Side-chain swaps in a nanobody modelled against a COQ10 START domain protein

The starting design is a nanobody that lays its CDR2 along a strand of the Coenzyme Q-binding protein COQ10 START domain-containing protein from an Actinomycetes bacterium. Nothing here is measured in a laboratory: structures are predicted, and each effect is judged by how the model rates the interface.

Target: MAGIEETIDVDVSAGRAYEIWADFPGYTRFVKGVRRLRRDGDELHWEAKAGPKSVEWTARIVAEEPGSRLAWEAPEGPIDTDITFESLGPERTRVVFRERMHDSLPAEVTAALGAAGSRARDDLGRYRELAEGRDPDPLGSQD

Starting design: QVQLQESGGGLVQPGGSLRLSCAASGTPDFYDYMGWYRQAPGKERELVASIFKHNLELYAESVEGRFTISRDNVKNTLYLQMNSLKPEDTAMYYCRDHESESWGQGTQVTVSS

The two are predicted to dock like this:
């Protein structure tokens, strides 16, 4: 499977845009299906729902550059992620989200995690709402 | 040819714990994708938990938080730690290697007061 790259511009500083992504427990507010994300040192412990199943894995942070880049890898897990932040002005930031689903995943995992591109765009939309102060609840459009 | 042998089943009271083991041999890519399934009388065999390599774990919703799958690459053994057992966990438990599509003979778990 090829990786995906999605770009979104948000009306906040690069520091603020980064801080939302760096608040790992807060992912439940904008990443659909995440039940819990916990950081322990440089490890990220993922627990997610994929239909009638729970999926758990550990990733390792490989880049942590405030306001600039956040990345993690899960060589024996499902997904690697690399997020870059480019300031376009004091209150405007371009966020580039790159995701690669590993090729050798079991079909059940691939099916459960869905179409990566469509899922990523939806999650980034919720992220932008949150960043710009319009989403007080996880998946706020679901009220 | 993958050969799988389960053990560790038994009779236990509700709330109790058991650890199932599955000794595997003959696989060229031992532990890539293995899992535990169960079948209660009158029901279809269902996934309980599976593990891909060392790190990616899937669990049925009914066992989430109570069961843990793991493996020991030195002993070539797959484990299922079952805590907080309930009567509805009563079933024959089977180990499976997905690459070879092999099944073990099964080990009975019975949870009753």
């Amino acid at each position: 499977m090829a990786g995906i790259e999605e770009t979104i511009d948000v009306d906040v500083s690069a520091g603020r845009a980064y801080e939302i992504w760096a608040d790992f427990p807060g992912y439940t507010r904008f990443v659909k299906g995440v039940r819990r994300l916990r950081r322990d040192g440089d490890e990220l412990h993922w627990e997610a729902k994929a239909g009638p199943k729970s999926v758990e894995w550990t990733a390792r942070i490989v880049a942590e550059e405030p306001g600039s880049r956040l990345a993690w890898e899960a060589p024996e897990g499902p997904i690697d992620t690399d997020i870059t932040f480019e300031s376009l002005g004091p209150e405007r930031t371009r966020v580039v989200f790159r995701e690669r689903m590993h090729d050798s995943l079991p079909a059940e995992v691939t099916a459960a995690l869905g179409a990566a591109g469509s899922r990523a765009r939806d999650d980034l939309g919720r992220y932008r709402e949150l960043a710009e102060g319009r989403d007080p609840d996880p998946l706020g459009s679901q009220d | 040819q993958v050969q799988l042998q389960e053990s560790g089943g038994g009779l236990v009271q509700p709330g109790g714990s058991l650890r199932l083991s599955c000794a595997a041999s003959g696989t060229p890519d031992f532990y890539d994708y293995m899992g535990w399934y169960r079948q209660a009388p009158g029901k279809e065999r269902e996934l309980v938990a599976s593990i891909f390599k060392h790190n990616l774990e899937l669990y049925a919703e009914s066992v989430e938080g109570r069961f843990t799958i793991s493996r020991d690459n030195v002993k070539n053994t797959l484990y299922l730690q079952m805590n907080s057992l309930k009567p509805e966990d009563t079933a024959m438990y089977y180990c499976r290697d997905h690459e070879s599509e092999s099944w073990g003979q099964g080990t009975q778990v019975t949870v009753s007061s």

Numbering is sequential along each chain and follows no antibody scheme. Binder Glu57 and Tyr59 pair backbone to backbone with target Glu56 and Ser54. Binder Leu56 rests against target Trp57, Pro78 and Val109, while binder Tyr33 and Phe52 meet the target loop around Pro106. In the framework, Glu61 and Glu64 form salt bridges with target Lys49 and Arg35. Each round alters the working design, meaning the best binder so far.

1. With leucine in place of both Phe52 and Asn55, the variant scores far below the starting design. Phe52 had touched target Leu105 and Pro106, and Asn55 had hydrogen-bonded to the backbone of target Thr58. The model cannot place the variant reliably, and this round alone does not separate the swaps.

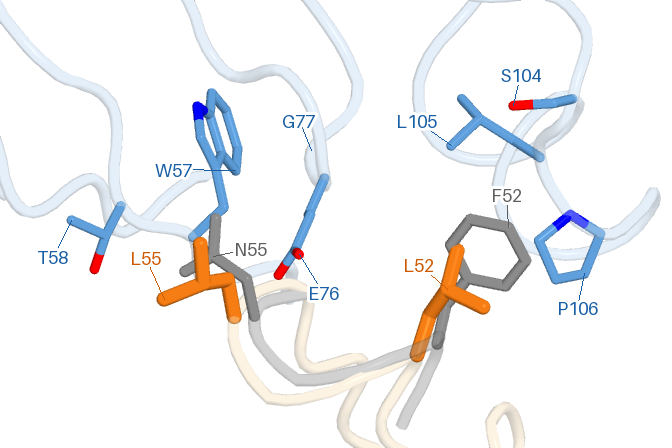
Leucine in place of Phe52 and Asn55, with old side chains gray, new ones orange and target residues, including Thr58, Leu105 and Pro106, blue. Here and below, any dashes link polar atoms that lie close in one sampled model; the text counts only contacts that most of the models share.

2. Phenylalanine in place of Leu56 ranks far lower. Leucine's contacts with target Trp57, Pro78 and Val109 give way to an uncertain placement. Both side chains are hydrophobic, so the rigid, larger ring probably fits this patch poorly.

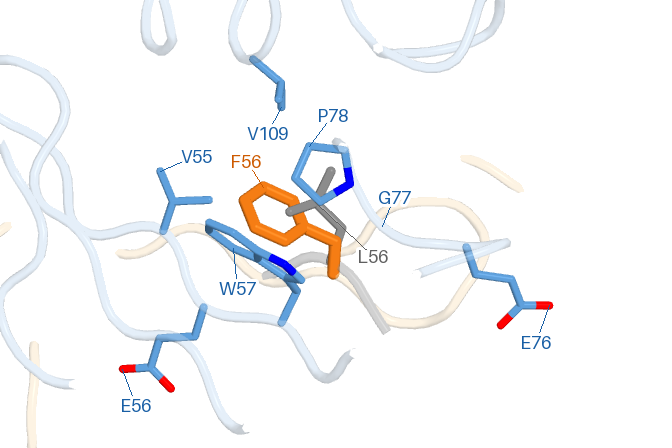
Phenylalanine in place of Leu56, overlaid on the earlier pose beside target Trp57, Pro78 and Val109.

3. Serine in place of His54 is predicted to weaken binding greatly. Histidine had lain against target Glu76, and no dependable complex emerges without it. Serine may be too short to keep that contact.

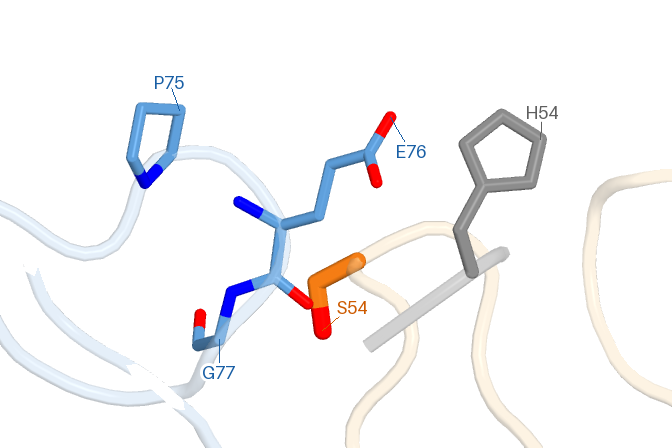
Serine in place of His54, overlaid on the earlier pose near target Glu76.

4. Leucine in place of Phe52, now alone, underperforms badly in silico. The binder's position is again unresolved, so this swap could suffice to explain round 1. A flat aromatic face plausibly covers target Leu105 and Pro106 better than a branched chain.

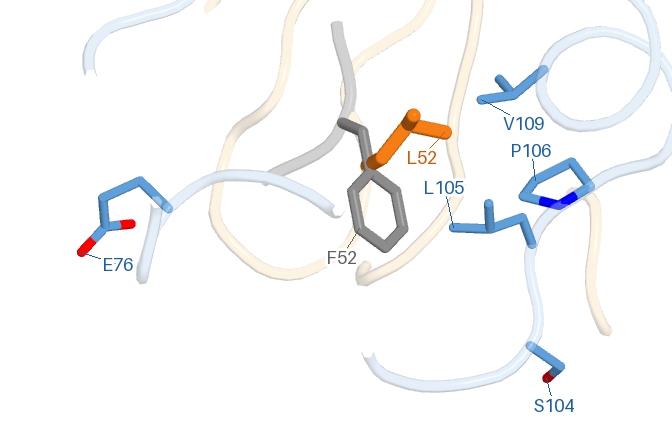
Leucine in place of Phe52, beside target Leu105 and Pro106.

5. Leucine in place of Tyr33, with alanine in place of Tyr59, scores far below the working design. Tyr33 had touched target Pro106 and hydrogen-bonded to target Glu108, while Tyr59 had leaned on target Glu56. Both rings are gone and the new geometry is uncertain, so either loss could matter.

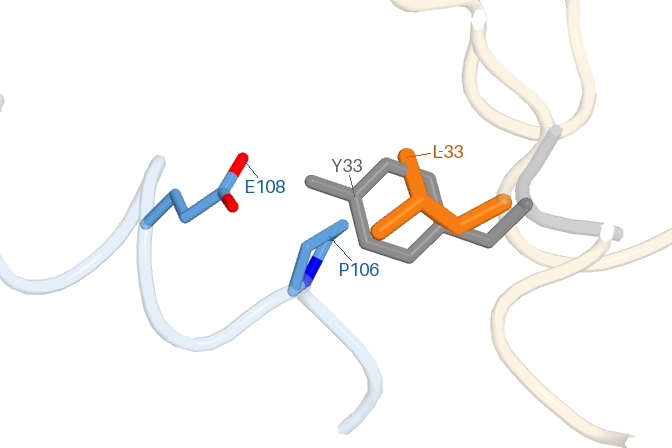
Leucine in place of Tyr33, overlaid on the earlier pose near target Pro106 and Glu108.

6. Asparagine in place of Tyr33 and glycine in place of binder Lys53 together rank lower. They remove the ring beside target Pro106 and the side chain touching target Glu76, leaving no trustworthy pose. The contacts do not explain why the drop is milder than in round 5.

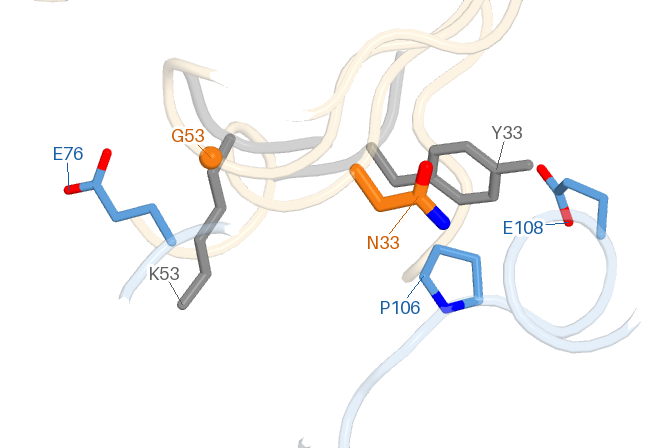
Asparagine in place of Tyr33 and glycine in place of Lys53, with target Glu76, Pro106 and Glu108.

7. Arginine in place of Leu56, with asparagine in place of Tyr59, is predicted to weaken binding sharply. The new contacts cannot be read with confidence. Putting a charge against target Trp57 and Val109 is likely costly, though losing the ring beside target Glu56 may contribute.

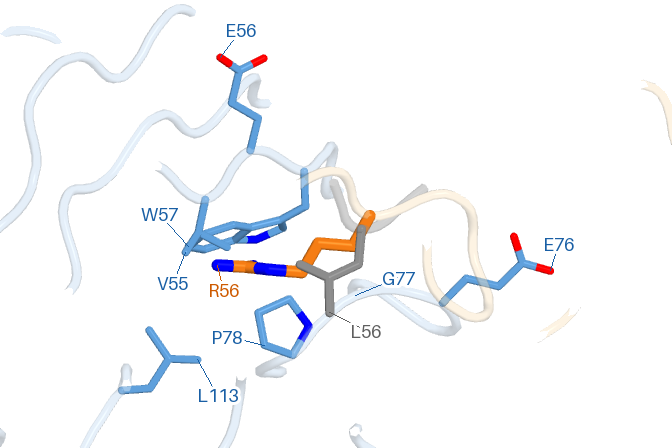
Arginine in place of Leu56, overlaid on the earlier pose near target Val55, Trp57 and Pro78.

8. With lysine in place of Tyr33 and serine in place of Phe52, the design ranks far lower. Both aromatic neighbours of target Pro106 become polar side chains, and the model settles on no clear arrangement. This fits the sensitivity of Phe52 in round 4, but leaves lysine's own effect unknown.

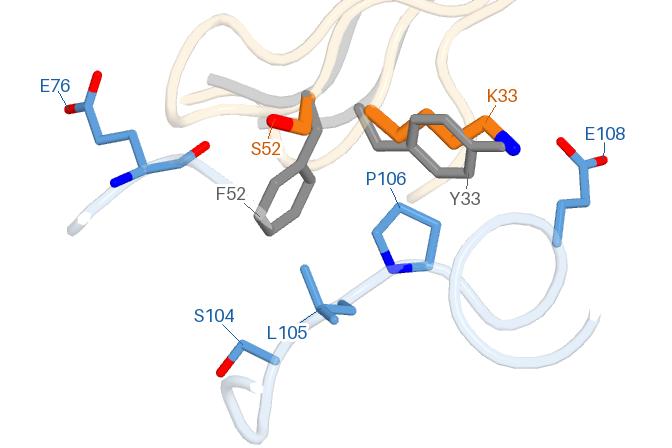
Lysine in place of Tyr33 and serine in place of Phe52, overlaid on the earlier pose near target Leu105, Pro106 and Glu108.

9. Histidine in place of Tyr59 scores about level with the working design and is not kept. The backbone hydrogen bond to target Ser54 survives, while the contact with target Glu56 goes. Binder Leu58 and Glu61 newly touch target Glu108 and Pro52, respectively. The backbone pairing may matter more here than tyrosine itself.

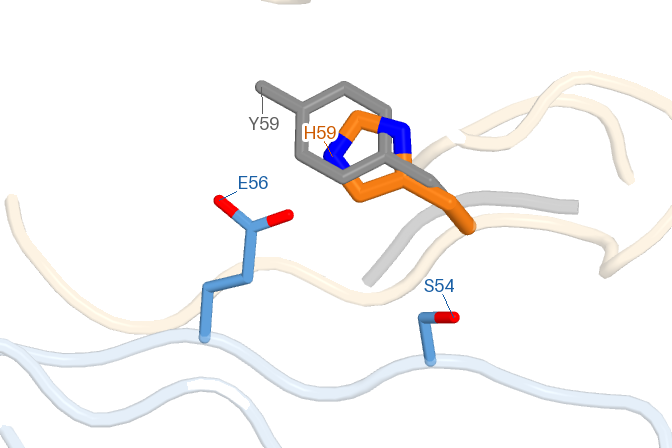
Histidine in place of Tyr59, beside target Ser54 and Glu56.

10. Phenylalanine in place of Tyr33 underperforms by a wide margin in silico. Only the hydroxyl is removed, yet the binder's placement becomes unreliable. The likeliest cause is the loss of that polar group, which had hydrogen-bonded to target Glu108.

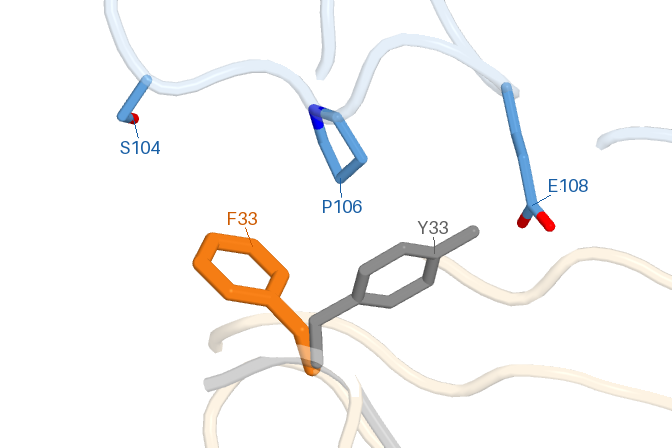
Phenylalanine in place of Tyr33, beside target Pro106 and Glu108.

11. Threonine in place of Asn55 ranks higher and enters the working design. The residue still touches target Thr58, but trades its hydrogen bond there for a backbone-mediated one with target Glu76. Binder His54 also gains hydrogen bonds to Glu76, while Leu56 loses touch with target Pro78. The compact, branched threonine may settle the turn around this acidic residue.

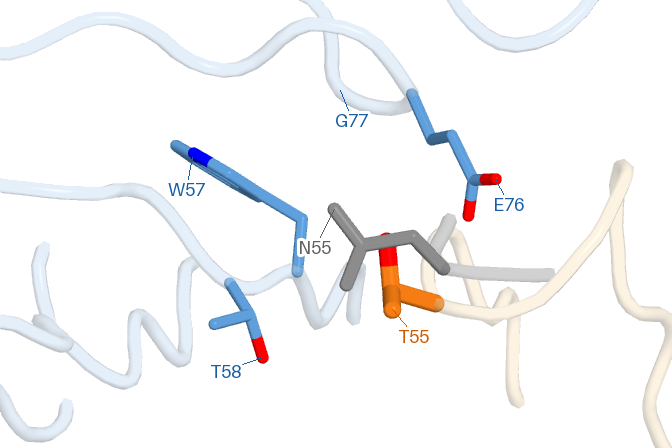
Threonine in place of Asn55, beside target Thr58 and Glu76.

12. Leucine in place of Tyr33, with methionine in place of Tyr59, scores far below the new working design. Tyrosines that had met target Pro106, Glu108 and Glu56 are replaced, and no credible complex results. Round 10 makes position 33 the stronger suspect, although methionine is not tested alone.

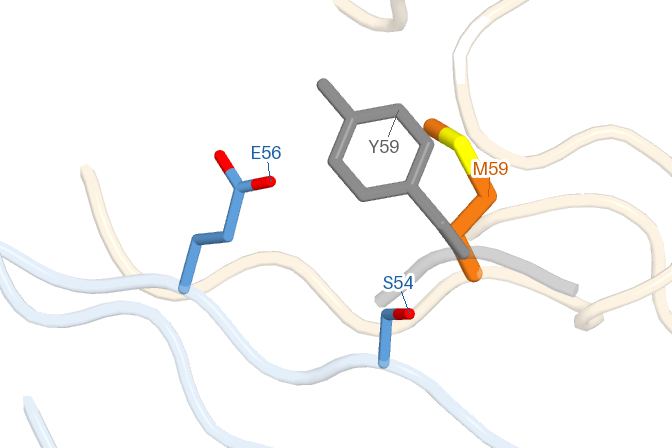
Methionine in place of Tyr59, beside target Ser54 and Glu56.

13. Arginine in place of binder Lys53 and asparagine in place of Leu58 are predicted to weaken binding greatly. The lysine had touched target Glu76, and Leu58 had covered target Lys53 and Val55. The variant's pose is doubtful. A short polar amide may suit the valine and the target lysine's carbon chain poorly, but arginine could share the blame.

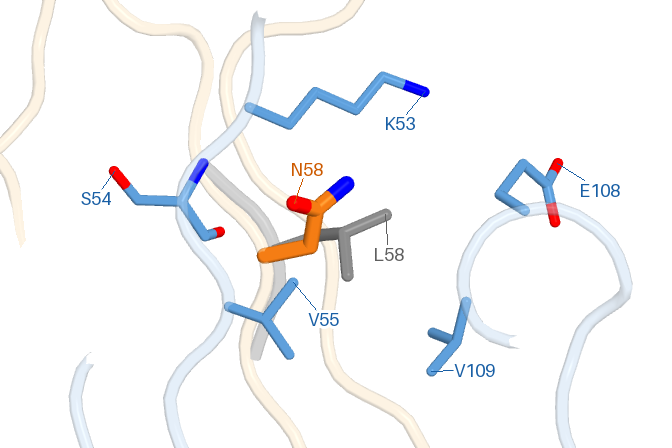
Asparagine in place of Leu58, overlaid on the earlier pose near target Lys53 and Val55.

14. Glycine in place of Pro28, with serine in place of Glu57, outperforms the working design in silico, and both swaps are kept. Ser57 preserves the backbone pairing with target Glu56 without setting a negative charge beside it, and binder Glu64 no longer sits close to that acid either. Reduced repulsion is a plausible cause. Position 28 makes no lasting target contact before or after, though an effect on CDR1 shape remains possible.

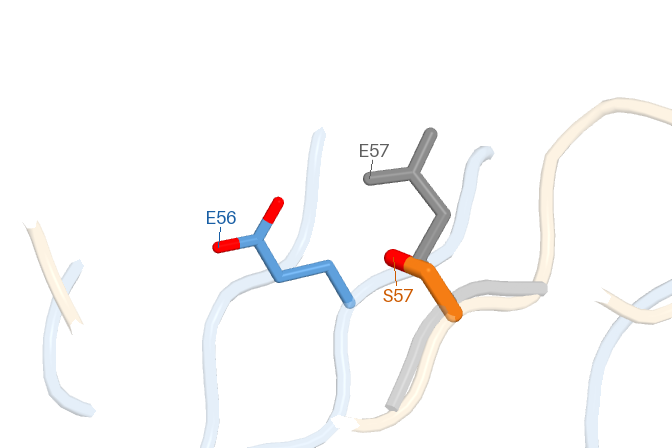
Serine in place of Glu57, beside target Glu56.

15. Arginine in place of binder Lys53, with methionine in place of Leu56, ranks lower. Arginine keeps the contact with target Glu76, and methionine reaches target Val55 and Pro78 as well as Trp57 and Val109. However, binder Thr55 exchanges its backbone-mediated bond with Glu76 for one with target Thr58. That shift may outweigh the broader contact, though neither swap is isolated.

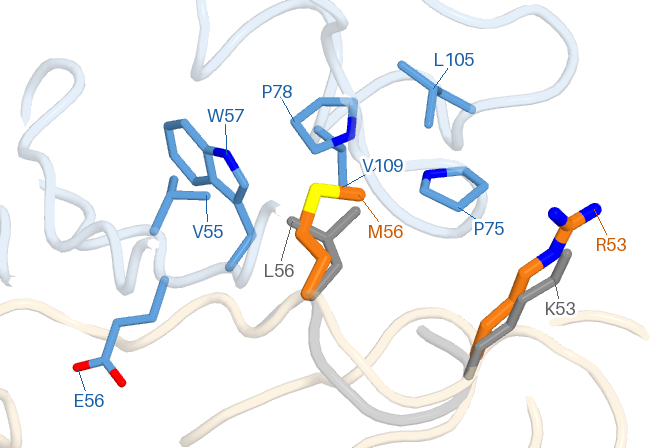
Methionine in place of Leu56 and arginine in place of Lys53, with target Val55, Trp57, Pro78 and Val109.

16. Lysine in place of Ser57 and methionine in place of Leu58 are predicted to strengthen binding, and both are carried forward. Lys57 retains the backbone pairing with target Glu56 and may add favorable charge, although no salt bridge appears. Met58 still covers target Lys53 and Val55 and now extends to Val109. Either swap could supply the gain.

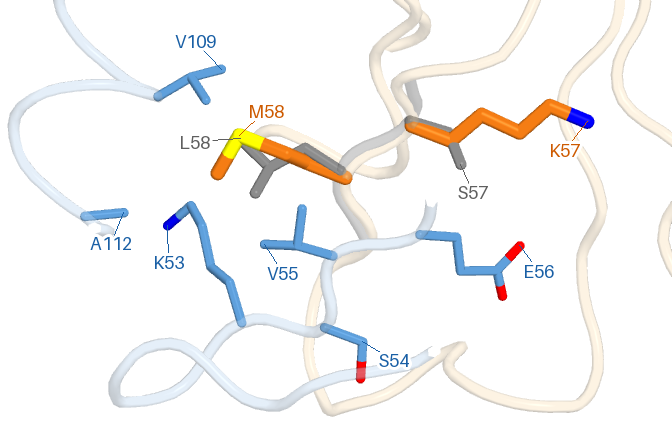
Lysine in place of Ser57 and methionine in place of Leu58, with target Lys53, Val55, Glu56 and Val109.

The design from round 16 is the best overall, ranking far higher than the start with a confidently predicted interface. It carries glycine in place of Pro28, threonine in place of Asn55, lysine in place of Glu57 and methionine in place of Leu58.

Final design: QVQLQESGGGLVQPGGSLRLSCAASGTGDFYDYMGWYRQAPGKERELVASIFKHTLKMYAESVEGRFTISRDNVKNTLYLQMNSLKPEDTAMYYCRDHESESWGQGTQVTVSS

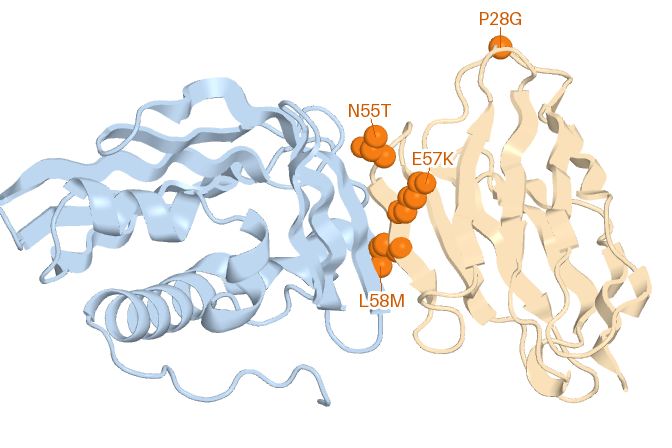
The whole final complex, with the target pale blue, the binder pale orange and side chains that differ from the start as orange spheres.

Against this target, the predictions favor a CDR2 that pairs its backbone with target Ser54 and Glu56 through binder positions 59 and 57. Tyrosine or histidine serves at 59, and the higher-ranking designs carry serine or lysine at 57 instead of an acid. Binder His54 and Thr55 supply hydrogen bonds around target Glu76. Leucine at 56 and methionine or leucine at 58 cover the hydrophobic surface of target Val55, Trp57 and Val109, while framework Glu64, never varied, keeps its salt bridge to target Arg35.

Beside target Pro106, the predictions favor keeping binder Phe52 and Tyr33, hydroxyl included, although the final model shows the tyrosine touching target Glu108 without the earlier hydrogen bond. They argue against replacing either aromatic residue, shrinking His54 to serine or putting a bulky ring at 56. On the weaker evidence of paired swaps, they also disfavor a charge at 56 and a short polar side chain at 58.